Mutational analysis of a nanobody designed against a Deinococcus RNA-binding protein

The target was an RNA-binding protein from Deinococcus, or possibly one domain of it: MTGRARRAADTVRPAPQEERGDVQDTIDLQDFLKLRGVVETGGEAKFRVQGGEVRLNGEVETRRRKKLRRGDVVEYAGHVLKVDF

The starting nanobody, numbered sequentially along the chain, was: EVQLVESGGGLVQPGGSLRLSCAASGFTFSDYNVAWYRQAPGKGRELVAGLTTGGAPSYADSVKGRFTISRDNAKNTLYLQMNSLRPEDTAVYYCAARPPPWYSGSGGKEYWGQGTLVTVSS

Predicted starting complex, target first:
């Protein structure tokens, strides 16, 4: 966006505040764990995430549908996995 | 030493029920996520049901509505109630336990029992 200014025209948009509309390039935590091969099934992902065995950016994350973005770091079972899409 | 000992397996006809138990010792049972896995001949081991320390259950799609996992922390015992059994449920069933990663006393290892055989056949 760099047409993106935002208080000078106005109009424009937005800024936004934007950050909020930018969810096109996210992946759910459970799906990321499956994609990286550290769990085999969605049920296993649910169990491990809800059981507090997964950290997102250094903190335990228990929401299996948490949206991950580029740059997030997931830790599970001795693996450190960066979201790099 | 950590021990997980399964019991309750056996031969049952299709449509029947069994209840598996897993007696745990050697660790603080209530601090561990616990699960039942199974392994059929010629197949890999799969998660059947899991139960977190907070009590949240998870089930494989193939067993939802038929199996119920539960635990009794006072008795250090994990259970699996298996109803409406099918031939495809034939497998060795294993009890497993692993603490959350933030629990430092165990190093995060997953512990396994030796298994109990369930055969569902006419």

All structures and rankings described here came from computation rather than experiment.

The first mutant combined L51H and S58L in CDR2 and ranked far lower than the starting design. Binder S58 had packed against target F47, which binder L51 only grazed. The mutant could not be placed reliably on the target, and the effects of the two mutations could not be separated.

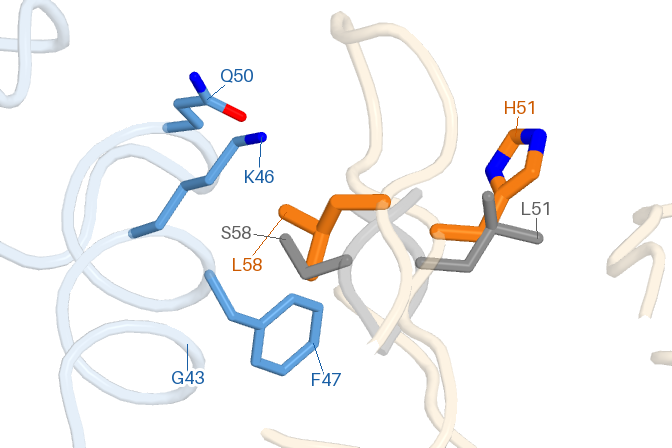
L51H and S58L, with old side chains in gray, new ones in orange and target G43, K46, F47 and Q50 in blue. Only one of the repeated predictions is pictured each time, with dashes for its possible hydrogen bonds; the discussion ignores those that don't recur across predictions.

N33Y, in CDR1, also ranked far lower. N33 had rested against target F47 and G51 while hydrogen bonding to E53 and the G51 backbone. No dependable complex was predicted, perhaps because tyrosine was too large for a site that suited a compact amide.

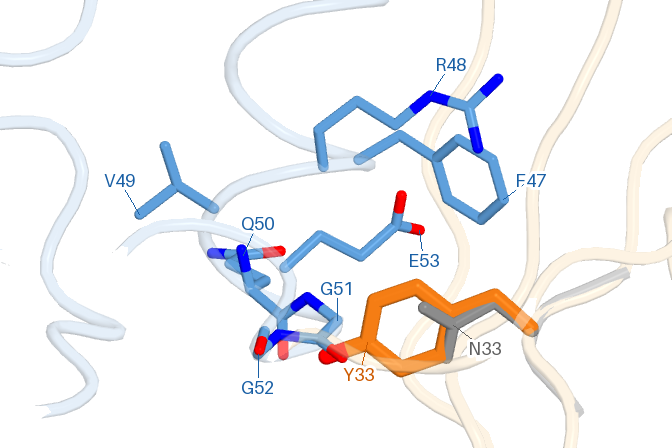
N33Y overlaid on the earlier pose, beside target F47, G51 and E53.

With S58R, the design ranked far below the start. The small serine had lain against the ring of target F47, whereas the mutant had no well-defined binding mode. A long, charged arginine may have crowded this helix or been repelled by target K46.

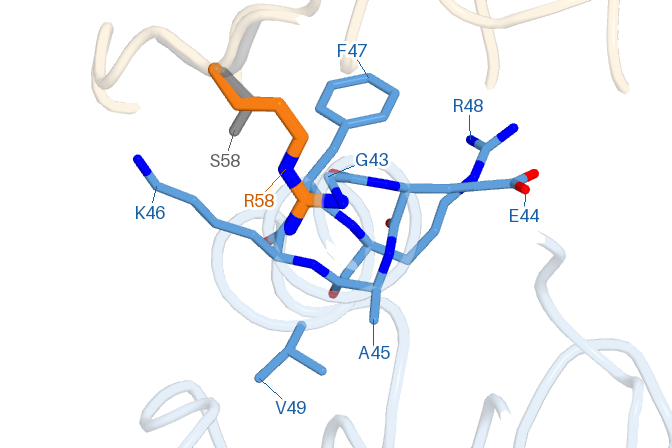
S58R overlaid on the earlier pose, along target residues G43 to V49.

The CDR3 mutation R98W ranked far lower. R98 had formed a salt bridge with target E53 and a hydrogen bond with Y76, despite lying near the like charge of target R48. The mutant's placement was uncertain, but losing the charge pair plausibly outweighed any relief from repulsion.

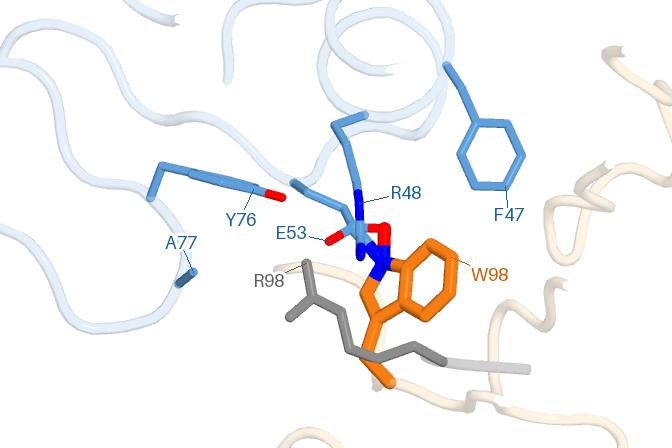
R98W among target F47, R48, E53 and Y76.

S58G likewise ranked far lower. It removed the side chain that had met target F47, and no reliable pose emerged. Together with S58R, this suggested that the position needed a side chain, but a modest one.

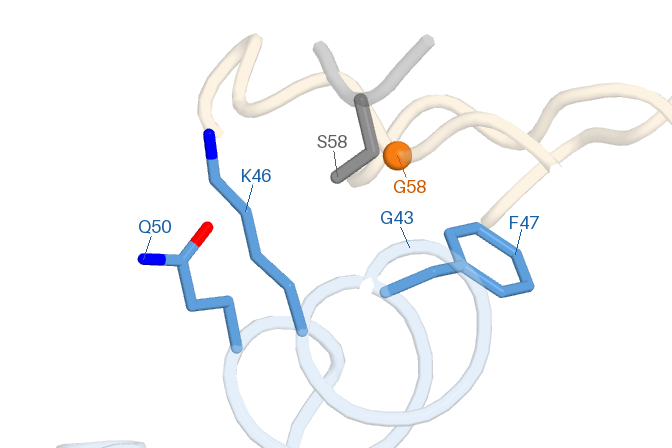
S58G near target G43, K46, F47 and Q50.

Pairing G50Q in CDR2 with E110W in CDR3 gave a far lower rank. Binder G50 had only brushed target F47, while binder E110 had formed a salt bridge with target R48. Added bulk or lost charge could have been responsible, and there was no trustworthy model to distinguish them.

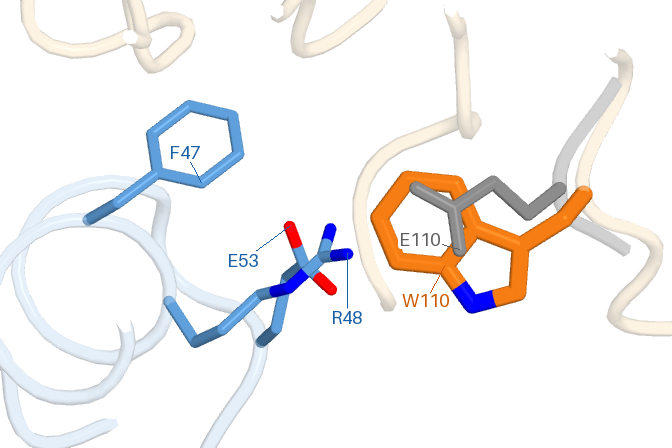
E110W overlaid on the earlier pose, with target F47, R48 and E53.

R98K ranked about level with the start, which remained the best design so far. Lysine kept the salt bridge to target E53 but not the hydrogen bond to Y76. Elsewhere, binder N33 lost its bond to E53 and binder T52 its packing on target F47, while binder P57 and S58 gained contacts with target K46. Positive charge therefore seemed to matter more at position 98 than arginine itself.

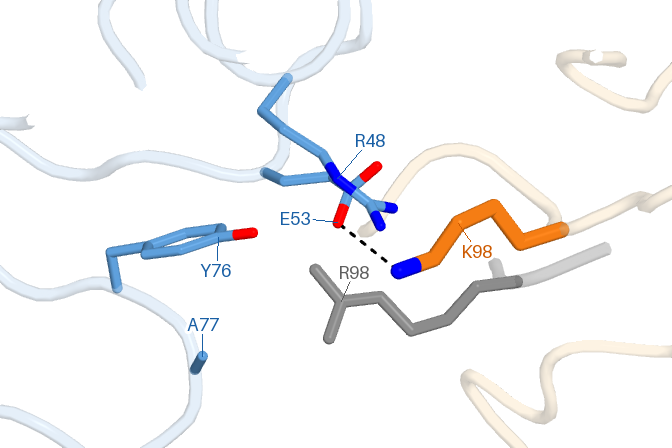
R98K beside target R48, E53 and Y76.

S58T ranked higher and became the best design so far. Threonine retained the packing against target F47 and also reached G43, a helical turn away. Its extra methyl group probably filled space left open by that glycine, without the length of arginine or leucine.

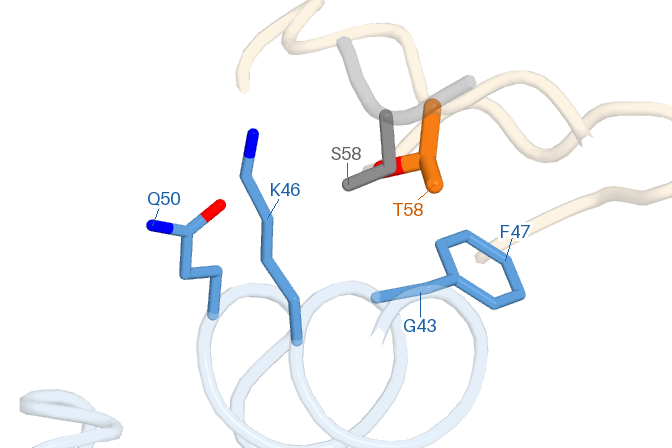
S58T near target G43, K46, F47 and Q50.

Added to this design, N33H ranked lower. Histidine preserved the contacts with target F47 and G51, including the backbone hydrogen bond, but lost the bond to E53. Hydrogen bonds from binder Y37 to target R48 and from binder R98 to target Y76 also disappeared, suggesting that the ring disturbed the surrounding polar network.

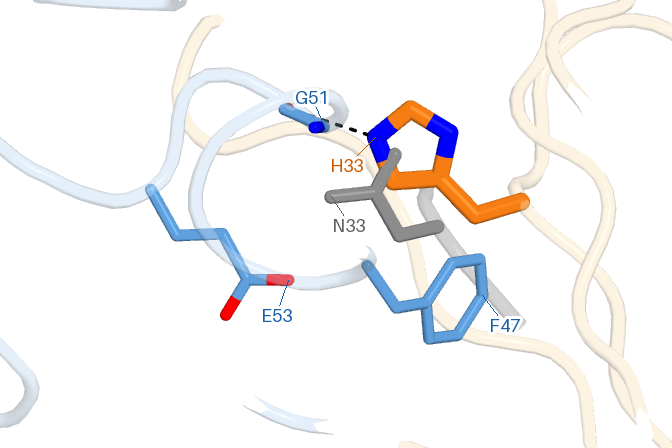
N33H with target F47, G51 and E53.

G50L ranked far below the best design so far. Glycine had made only marginal contact with target F47, and the leucine mutant could not be positioned with confidence. The absence of a side chain here may have left room for the target's ring.

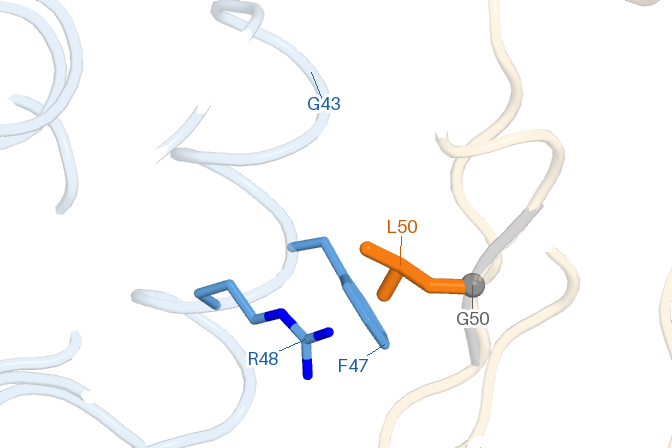
G50L overlaid on the earlier pose, near target G43, F47 and R48.

The CDR3 mutations P100S and P101L together ranked higher, and both were carried forward with S58T. Position 100 stayed at the margin of target G51 to E53. Whereas P101 had packed only against target E53, L101 lay across G52, E53, V54, R55 and V60 and made a main-chain hydrogen bond with G52. Leucine offered both a longer nonpolar side chain and the backbone NH that proline lacks, a likely explanation, although this mutant did not isolate it. Binder Y37 and W102 also gained packing against target E44 and T62, respectively.

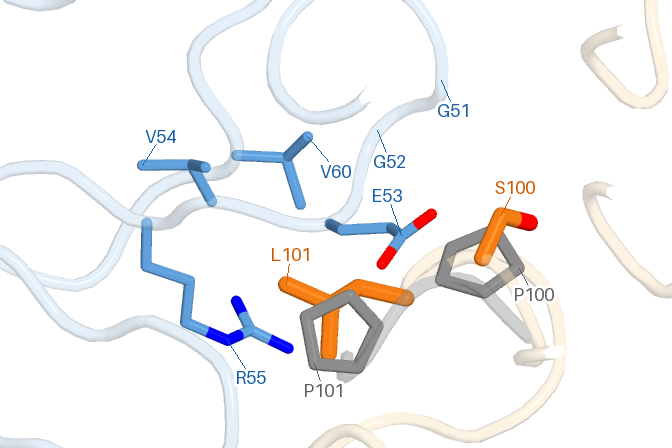
P100S and P101L alongside target G51 to R55 and V60.

A mutant carrying G50L and the CDR3 mutation G105D ranked far lower. Binder G50 had skimmed target F47, and the backbone of binder G105 had hydrogen bonded to target R55. No credible complex was obtained, and because G50L had already been damaging alone, the effect of G105D remained unknown.

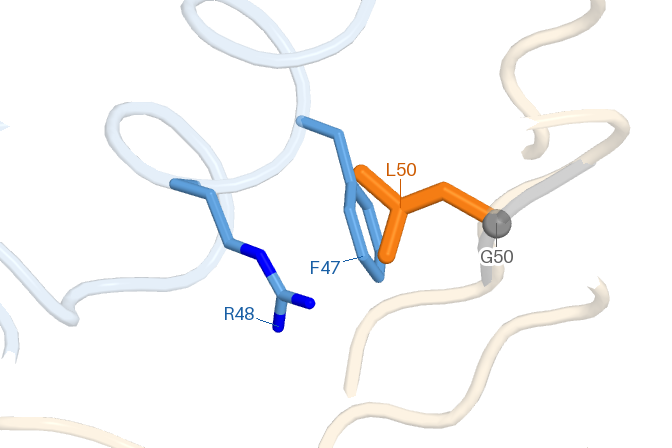
G50L overlaid on the earlier pose, beside target F47 and R48.

On its own, G105W ranked far lower. The backbone hydrogen bond to target R55 vanished, and tryptophan found no consistent partner. Binder L101 and W102 also stopped packing against target G52, so glycine may have permitted a loop shape that tryptophan could not adopt.

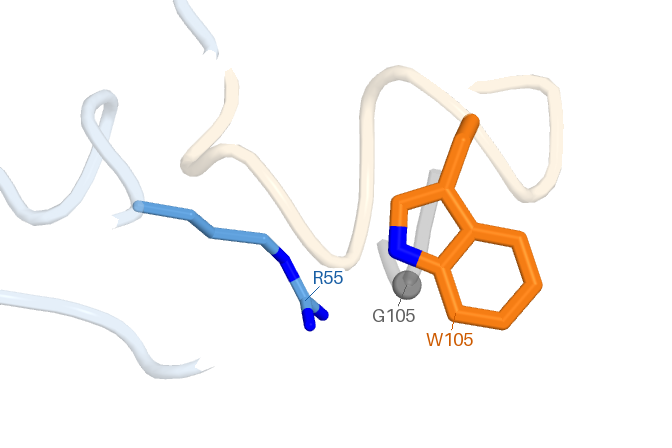
G105W near target R55, with the earlier binder overlaid on the new pose.

The reversion S100P ranked higher, giving a new best design so far. Proline packed against target G52, which serine had scarcely reached, although binder L101 gave up its own packing there. The ring may also have stiffened CDR3. This result attributed the earlier gain of the double mutant to P101L.

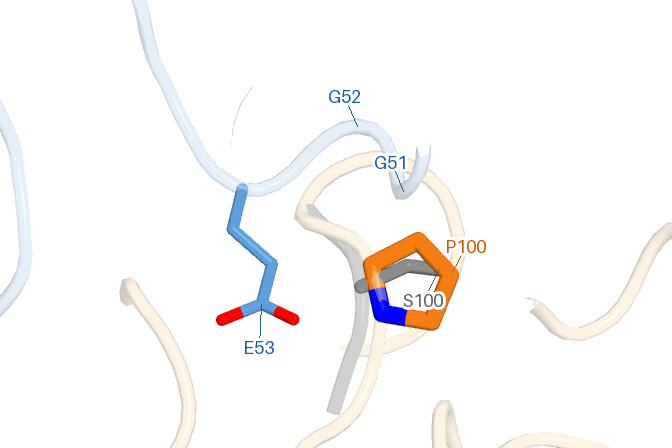
S100P beside target G51, G52 and E53.

Tested in this background, R98W again ranked far lower. Tryptophan packed against target F47, R48 and E53 and hydrogen bonded to E53, but arginine's salt bridge was gone. Binder E110 now lay near the like charge of target E53, and binder N33 lost its contacts with F47 and E53. Extra packing apparently could not replace the positive charge.

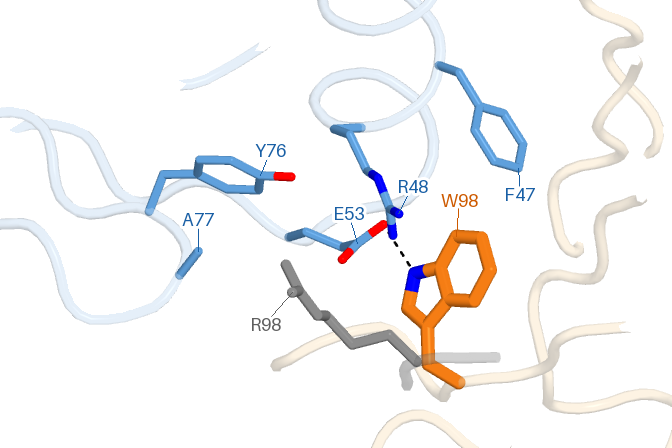
R98W with target F47, R48, E53 and Y76.

Combining T52L in CDR2 with P100S produced a far lower rank. Leucine kept threonine's contacts with target F47 and G51 and added Q50, but packing was lost between binder position 100 and target G52, and between binder N33 and target F47. Serine had already ranked below proline, so the share due to T52L was unclear.

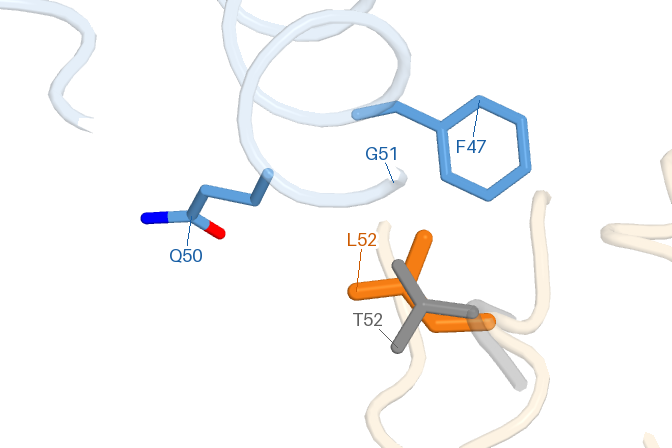
T52L near target F47, Q50 and G51.

T58G ranked far lower than the best design so far. Threonine's packing against target G43 and F47 was lost with nothing lasting in its place, and binder Y37 no longer packed against target E44. As with S58G, the likely cause was a gap beside the target helix.

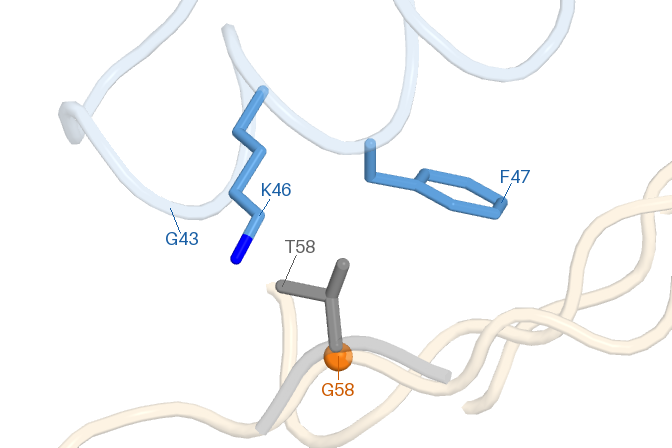
T58G beside target G43, K46 and F47.

The best design overall differed from the start by S58T and P101L, ranked far higher and had a confidently predicted interface: EVQLVESGGGLVQPGGSLRLSCAASGFTFSDYNVAWYRQAPGKGRELVAGLTTGGAPTYADSVKGRFTISRDNAKNTLYLQMNSLRPEDTAVYYCAARPPLWYSGSGGKEYWGQGTLVTVSS

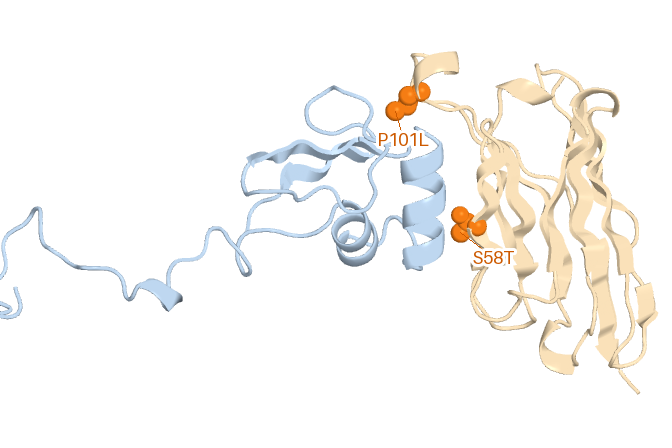
The final complex, with the target in pale blue, the binder in pale orange and side chains that differ from the start as orange spheres.

Overall, the predictions favored a binder that surrounded target F47 and covered the adjoining loop. Binder N33, A35, L47, T52 and T58 packed around that ring, with a compact hydrogen-bonding amide preferred at position 33 and a small branched side chain at 58. Against the target loop, the preferred arrangement was proline at 100 followed by leucine at 101, with W102 extending the packing to target V60 and T62. A positive residue at 98, arginine or lysine, paired with target E53, while binder E110 and Y37 engaged target R48. The predictions disfavored rings at 33, glycine or a long side chain at 58, an uncharged aromatic residue at 98, and bulky replacements for the glycines at 50 and 105.